# Reading a nanobody interface with an acyl carrier protein

The surface this nanobody covers is a largely helical face of an acyl carrier protein, where exposed hydrophobic side chains lie beside polar and acidic ones. All structures and binding effects here are computed, not measured.

Target sequence: MSNSNGEAQVREVLSTFHKDLVNLPADVDLIDSRLINSLAFISFMQDLIDASGREPDLDAVPIAKLRTIEGLVEIFFGSDEPVAQGAE

Starting nanobody: QVQLVESGGGLVQPGGRLRLSCAASGFAFRSFLMQWYRQSPGTERELVAAILSSGTFKDYGDSVKGRFTISRDNAKTTVYLEMNSLKPEDTATYYCSARKNGIDYWGRGTQVTVSS

Predicted starting complex, target first:
Amino acid sequence: MSNSNGEAQVREVLSTFHKDLVNLPADVDLIDSRLINSLAFISFMQDLIDASGREPDLDAVPIAKLRTIEGLVEIFFGSDEPVAQGAE
Amino acid sequence: QVQLVESGGGLVQPGGRLRLSCAASGFAFRSFLMQWYRQSPGTERELVAAILSSGTFKDYGDSVKGRFTISRDNAKTTVYLEMNSLKPEDTATYYCSARKNGIDYWGRGTQVTVSS
């Protein structure tokens, strides 16, 4: 359900790349659908690091989780180890 | 003020190697995505390699995968591009780039020429 603040933040960052992508279902593959090209993907990852304040080990994350909104929410804004929670 | 200064370019024969460096100053280097782009006359800039602020995730353009390696040294505020098995098609001006909060900054570039 229910990391709605994290999902809103992922969608906000995504909207700076493509406005039309912000309304996608959270489980659509952003790369295979050609909605984000490979050149934009690493910049998108950096922008999520900046927005979340987290530095997850992306080499240790299943790649499928990095390619969907719901996976990105879990990785960057999941409740397990939120940097923002620790700071506030 | 963000400053990025590339070095290490030059003339090299096909099959050779070069190491580019980009010395960064005027910003919190550790927190920035660092990238290398290149551009030949009459073409668009193309991404060559990128390394996240964390240093744990790297990506490469398809034409250079397996031949080029990006790395960063946060203590020296420097990003590197190790280029191996160079081809004439790698001839270009190579630019260092830094990104944070959606904003890109660029160096002035260094020329790499691969020719017999």
């Amino acid at each position: 359900m229910s990391n709605s603040n994290g999902e809103a933040q992922v969608r906000e960052v995504l909207s700076t790349f493509h406005k039309d992508l912000v309304n996608l279902p959270a489980d659509v593959d952003l790369i295979d659908s050609r909605l984000i090209n490979s050149l934009a993907f690493i910049s998108f990852m950096q922008d999520l690091i900046d927005a979340s304040g987290r530095e997850p080990d992306l080499d240790a994350v299943p790649i499928a989780k990095l390619r969907t909104i719901e996976g990105l929410v879990e990785i960057f804004f999941g409740s397990d180890e939120p940097v923002a929670q620790g700071a506030e | 003020q963000v400053q990025l200064v590339e070095s290490g370019g030059g003339l090299v024969q096909p099959g050779g190697r070069l190491r580019l460096s980009c010395a960064a100053s005027g910003f919190a280097f550790r927190s920035f995505l660092m990238q290398w782009y290149r551009q030949s006359p009459g073409t668009e800039r193309e991404l060559v390699a990128a390394i996240l602020s964390s240093g744990t995730f790297k990506d490469y353009g398809d034409s250079v995968k397996g031949r080029f390696t990006i790395s960063r040294d946060n203590a020296k505020t420097t990003v590197y591009l190790e280029m191996n098995s160079l081809k004439p098609e790698d001839t270009a001006t190579y630019y260092c780039s830094a990104r944070k909060n959606g904003i890109d900054y660029w160096g002035r570039g260094t020329q790499v020429t691969v020719s017999s």

Residues are numbered sequentially along each chain, not by an antibody scheme. Every mutation is in the binder, and each variant is built on the current lead, the best design up to that point.

## T56S/F57H

Problem: Compare T56S/F57H, both in CDR2, with the starting design. Which is predicted to bind more tightly?

Solution: The variant, which becomes the current lead. F57 lies against the target's F41, I42 and L58, whereas the smaller, more polar H57 keeps only L58. Position 56 grazes target D59 either way. These contacts do not explain the gain, and neither mutation can be credited alone.

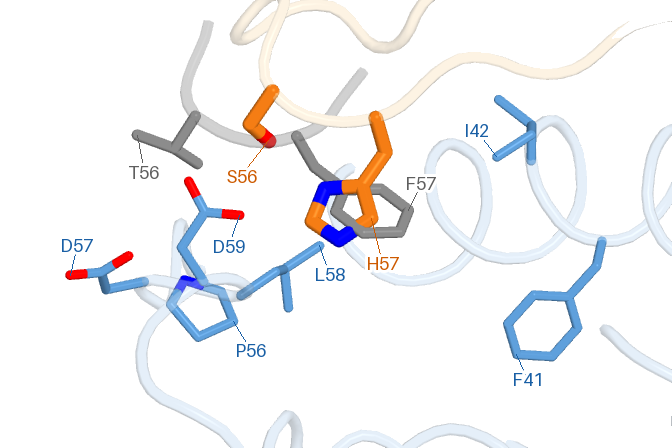
T56S/F57H near target F41, I42, L58 and D59, with old side chains gray, new ones orange and target residues blue. In every panel, a dashed line is a polar contact in that particular model; the text goes by what most predictions agree on, which may be fewer bonds.

## F32Y

Problem: Would F32Y, in CDR1, be a step backward?

Solution: No, the prediction is more like standing still, and the current lead stays. Either ring only brushes target Q46, so the added hydroxyl probably has little to engage.

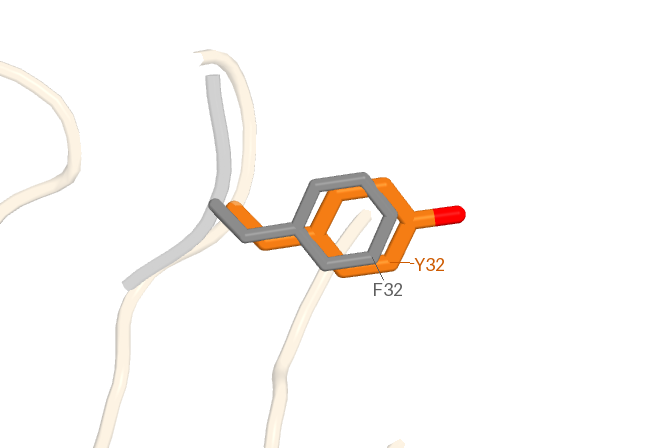
F32Y, with no target residue close enough to be drawn.

## F32L/K100E

Problem: If we swap in F32L/K100E, in CDR1 and CDR3, does the binder hold on any differently?

Solution: Yes, its predicted hold is far weaker. K100 forms a salt bridge with target D50, while E100 has no lasting contact. L32 still just skims target Q46. Elsewhere, H57 gains a hydrogen bond to target D59, but the binder's own D59 loses target S38 and I42. Placing a negative charge near an acid is the likely cause, though it is not tested alone.

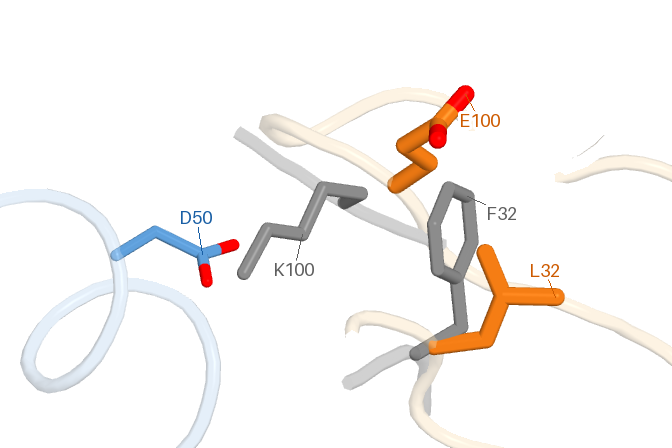
F32L/K100E, shown with target D50.

## L33F/L52I

Problem: Characterise the effect of L33F/L52I, in CDR1 and CDR2.

Solution: Strongly unfavourable: predicted binding suffers badly. In the current lead, L33 rests on target I42, S43 and Q46, and L52 on I42, M45, Q46 and I49. The variant cannot be placed reliably on the target. A bulky ring or a branch nearer the backbone may spoil a close fit.

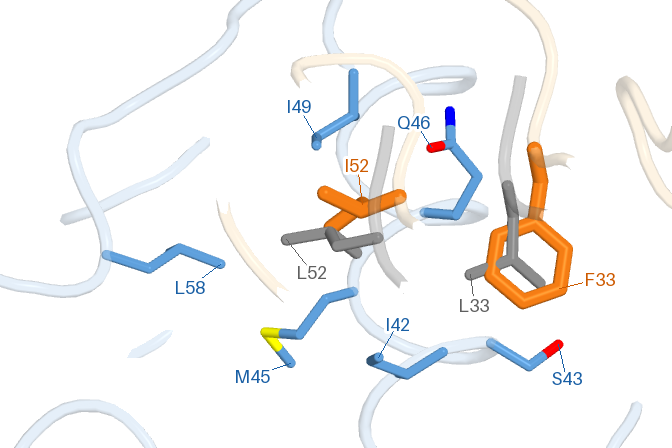
L33F/L52I near target I42, S43, M45, Q46 and I49.

## G102R

Problem: Which should bind more tightly, the CDR3 variant G102R or the current lead?

Solution: The variant, according to the prediction, and it takes over as the current lead. G102 hardly reaches target D47. Arginine lies against D47 and forms a salt bridge with target E12, although binder R99 loses contact with target S43. A long, positive side chain appears to suit this acidic patch.

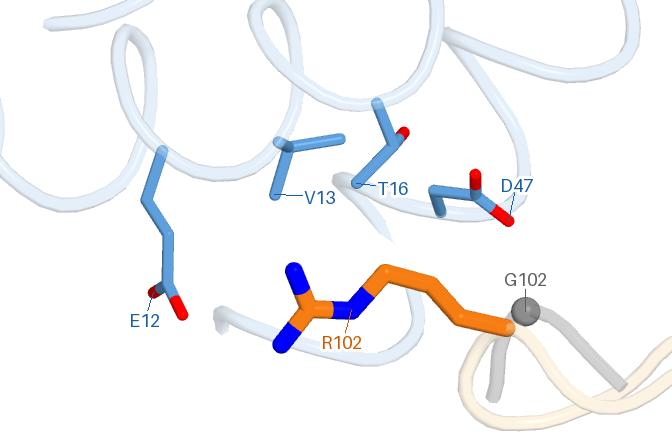
G102R near target E12, V13, T16 and D47.

## L52H

Problem: Would L52H, in CDR2, set the binder back?

Solution: Yes, predicted binding worsens sharply. L52 nestles against target M45, Q46 and I49, and histidine keeps only I49. A flat, polar ring is probably a poor match for this largely hydrophobic spot.

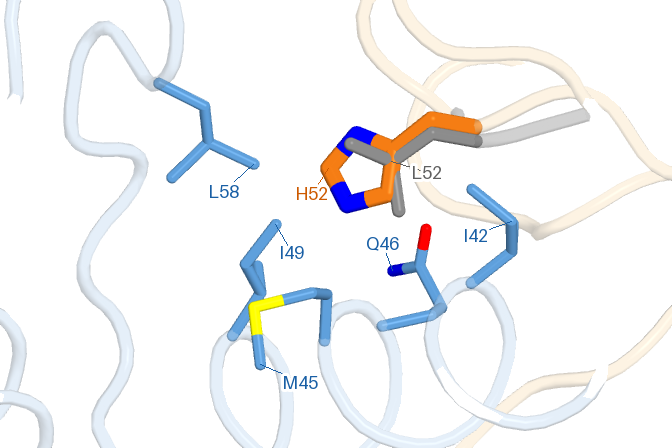
L52H near target I42, M45, Q46, I49 and L58.

## L52T/H57F

Problem: With L52T/H57F in CDR2, does the binder's hold change?

Solution: Yes, it is expected to lose much of its hold. T52 gives up leucine's packing and merely grazes target I42 and Q46. The restored F57 reaches beyond target L58 to I42, M45 and L66, yet this does not rescue the pair. Threonine may be too short and polar to replace leucine.

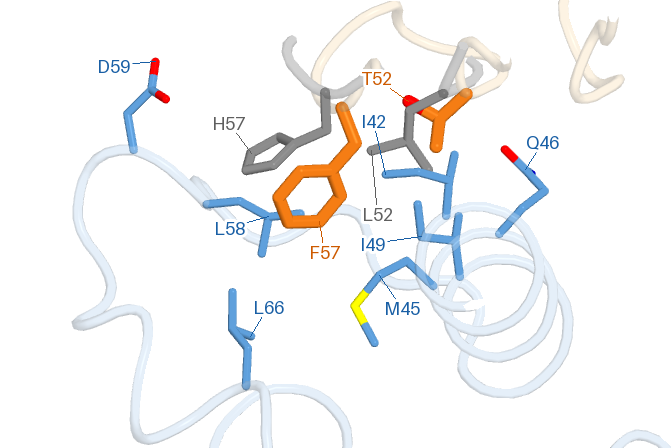
L52T/H57F near target I42, M45, Q46, L58 and L66.

## S56D/R102L

Problem: Characterise the effect of S56D/R102L, in CDR2 and CDR3.

Solution: Unfavourable: modelled binding suffers. L102 still touches target D47 but cannot form the salt bridge with E12. D56 loses serine's faint contact with target D59, perhaps through charge repulsion, while H57 gains a hydrogen bond to that same residue. Either mutation could contribute to the loss.

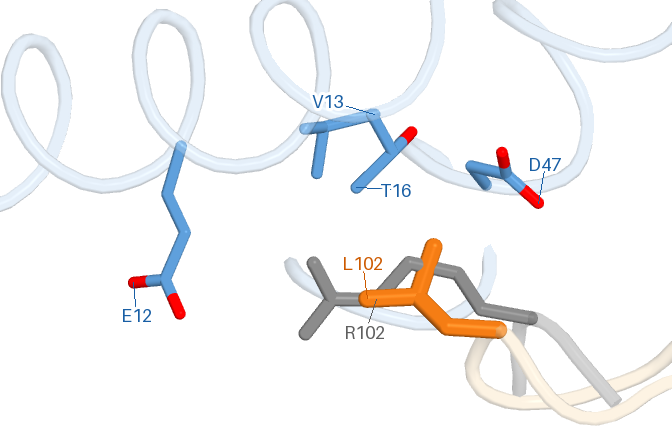
R102L near target E12, V13, T16 and D47.

## F32Y with R102 present

Problem: Compare F32Y with the current lead, which now carries R102. Which binds more tightly?

Solution: Neither; they look equivalent in the prediction, so F32 stays. Both rings again make only glancing contact with target Q46, suggesting that this CDR1 position is peripheral.

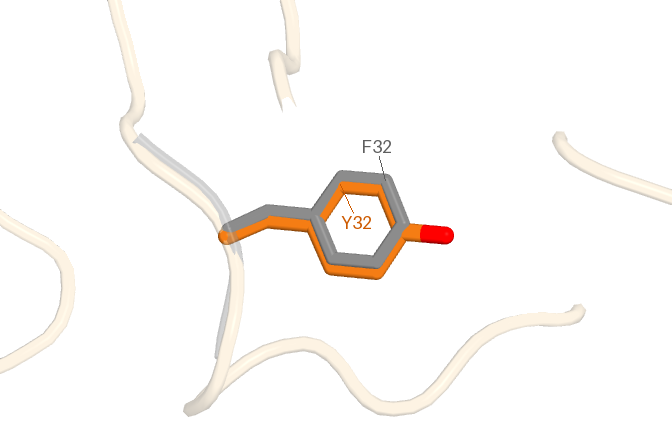
F32Y, with no target residue near enough to appear.

## Q35F/S53A

Problem: Would Q35F/S53A, in CDR1 and CDR2, be a step backward?

Solution: Yes, a large one in predicted binding. In the current lead, Q35 hydrogen-bonds to target S43 and S53 to target Q46. Neither new side chain can form such bonds, and the variant finds no convincing binding position. The damage cannot be assigned to one mutation.

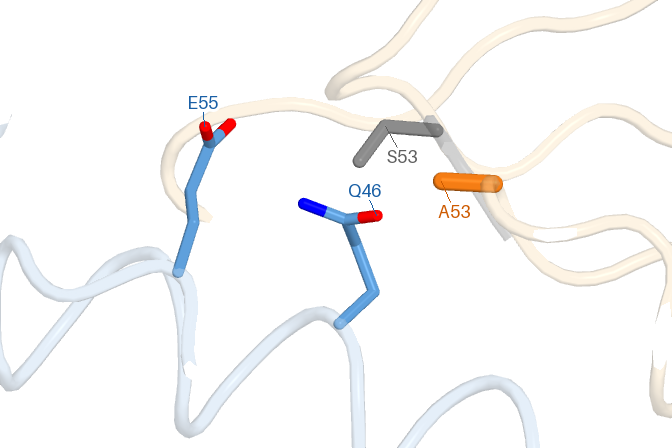
S53A near target Q46 and E55.

## L52Y/R102K

Problem: If we swap in L52Y/R102K, in CDR2 and CDR3, is the grip any different?

Solution: Yes, the modelled grip weakens. Y52 keeps target M45 but trades Q46 and I49 for I42 and L58. K102 touches target D47 yet lacks the bridge to E12, so positive charge alone may not suffice. Elsewhere, H57 gains a hydrogen bond to target D59 and R99 regains target S43, while binder D59 loses target S38 and L39.

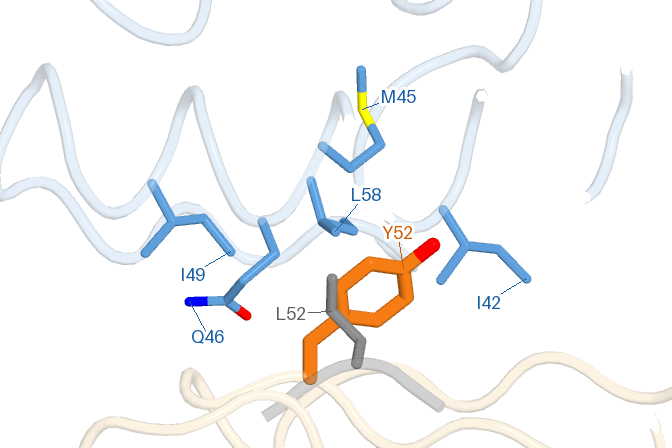
L52Y near target I42, M45, Q46, I49 and L58.

## I51H/L52F

Problem: Characterise the effect of I51H/L52F, neighbours in CDR2.

Solution: Very unfavourable: computed binding drops steeply. F52 keeps leucine's partners and adds target I42 and L58, while H51 loses isoleucine's slight contact with I42. The contacts alone do not account for such a drop. The ring may fit poorly, or H51 may disturb the loop.

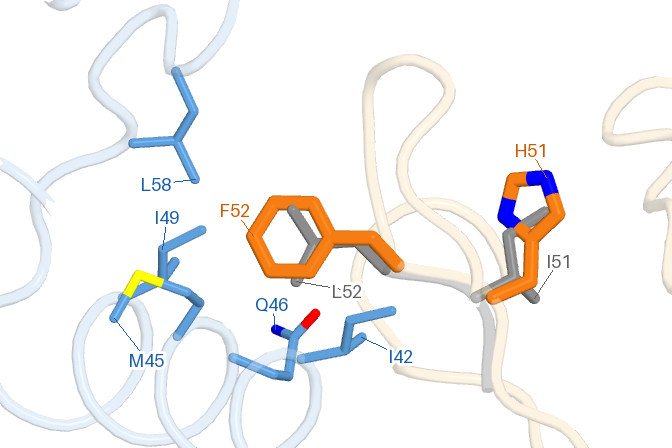
I51H/L52F near target I42, M45, Q46, I49 and L58.

## R102Y

Problem: Which binds more tightly, the CDR3 variant R102Y or the current lead?

Solution: The current lead is predicted to. Tyrosine still lies against target D47, but the salt bridge with E12 disappears. This single mutation suggests that the bridge, which leucine and lysine also miss, is arginine's real advantage.

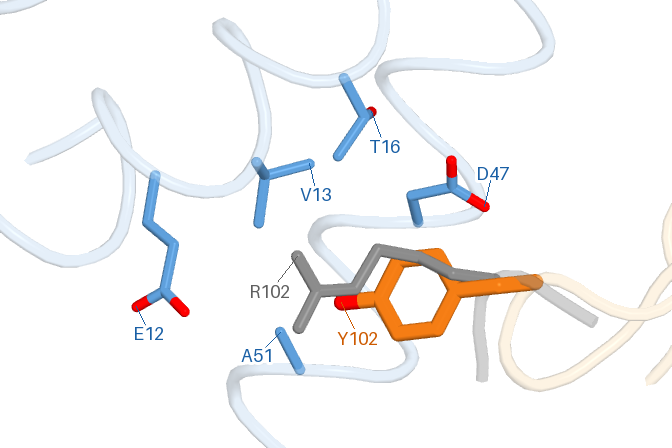
R102Y near target E12, V13, T16, D47 and A51.

## R99V

Problem: Would R99V, in CDR3, be a step backward?

Solution: Yes, predicted binding worsens. The salt bridge from R99 to target D47 gives way to valine's light touch on target Q46. R102 also loses its bridge to target E12, although H57 gains contact with target M45. R99 may therefore help position its loop as well as pairing with an acid.

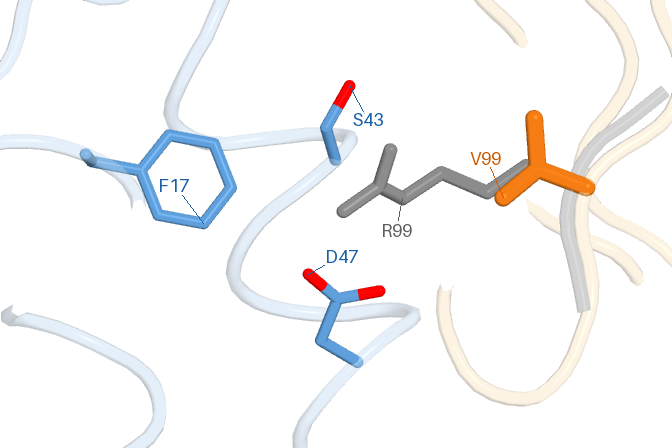
R99V near target F17, S43 and D47.

## S53G/D104N

Problem: If we swap in S53G/D104N, in CDR2 and CDR3, does the binder hold on any differently?

Solution: Yes, it is predicted to hold on better, and it becomes the current lead. G53 gives up serine's hydrogen bonding to target Q46, and position 104 has no stable contact before or after. The gains lie elsewhere: R30 forms a salt bridge with target E55, L33 makes a backbone hydrogen bond with target Q46, and H57 settles against target D59. L52 loses target I49.

Glycine may let the loops reseat, and removing a negative charge may help near an acidic surface. Neither idea is tested separately.

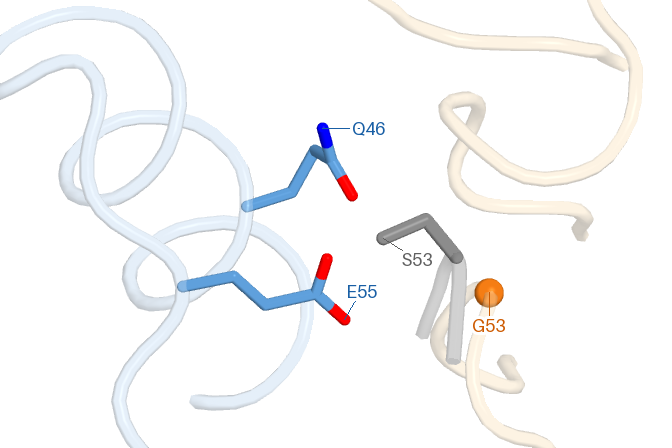
S53G near target Q46 and E55.

## L33R/S54Y

Problem: Characterise the effect of L33R/S54Y, in CDR1 and CDR2.

Solution: Strongly unfavourable in the prediction. In the current lead, L33 sits against target S43 and Q46, while S54 just brushes target E55. The variant yields no dependable binding arrangement. Both replacements are larger, so crowding is plausible.

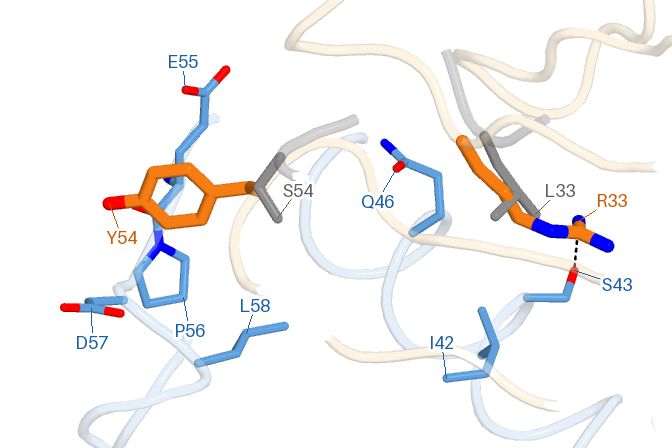
L33R/S54Y near target I42, S43, Q46 and E55.

## L33Y/N101V

Problem: Compare L33Y/N101V, in CDR1 and CDR3, with the current lead. Which binds more tightly?

Solution: The current lead, by a wide predicted margin. Its L33 contacts target S43 and Q46, and its N101 lies against target D50 with a backbone hydrogen bond. The variant's position on the target is too uncertain to read new contacts. Every larger residue tried at 33 accompanies a steep loss, which hints at limited room, but each comes with a second mutation.

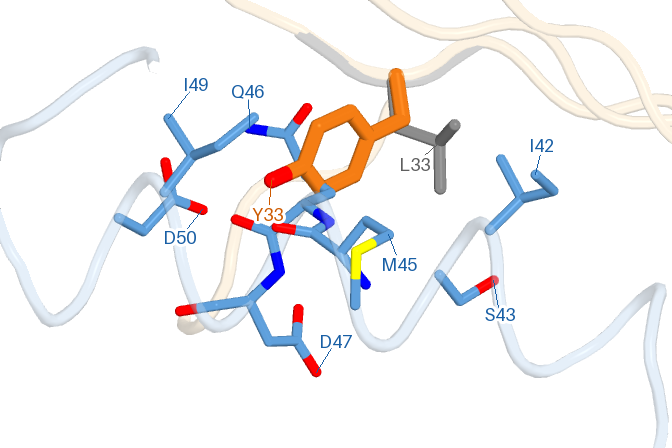
L33Y, with the variant laid onto the earlier design's pose, near target I42, S43, Q46 and D47.

## What this target wants from a binder

The best design carries S53G/T56S/F57H/G102R/D104N. It is predicted to bind far better than the starting nanobody, and its modelled interface is moderately confident.

Final sequence: QVQLVESGGGLVQPGGRLRLSCAASGFAFRSFLMQWYRQSPGTERELVAAILGSGSHKDYGDSVKGRFTISRDNAKTTVYLEMNSLKPEDTATYYCSARKNRINYWGRGTQVTVSS

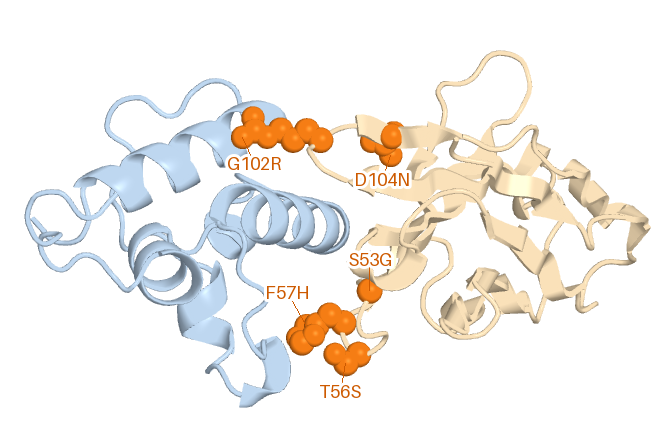
The whole final complex, with the target pale blue, the binder pale orange and side chains that differ from the start as orange spheres.

The predictions favour positive side chains facing the target's acids: binder R99 with D47, K100 with D50, R102 with E12 and R30 with E55. The evidence is most direct for the arginines at 99 and 102.

At the centre, they favour modest aliphatic side chains. Binder L52 meets target I42, M45 and Q46, and L33 meets S43 and Q46. Alongside them, binder A50 covers target I42 and framework L47 covers target L39.

Polar residues complete the modelled interface. Binder Q35 hydrogen-bonds to target S43, binder D59 to target S38, N101 to target D50, and S56 and H57 to target D59. Glycine at 53 and asparagine at 104 are favoured as a pair, and position 32 accepts phenylalanine or tyrosine.

The predictions argue against replacing L52 or either CDR3 arginine and, less directly, against bulk at 33 or 35 and acids at 56 or 100. Extra hydrophobic contact is no guarantee of improvement: on this surface, shape and well-placed charge appear to matter more.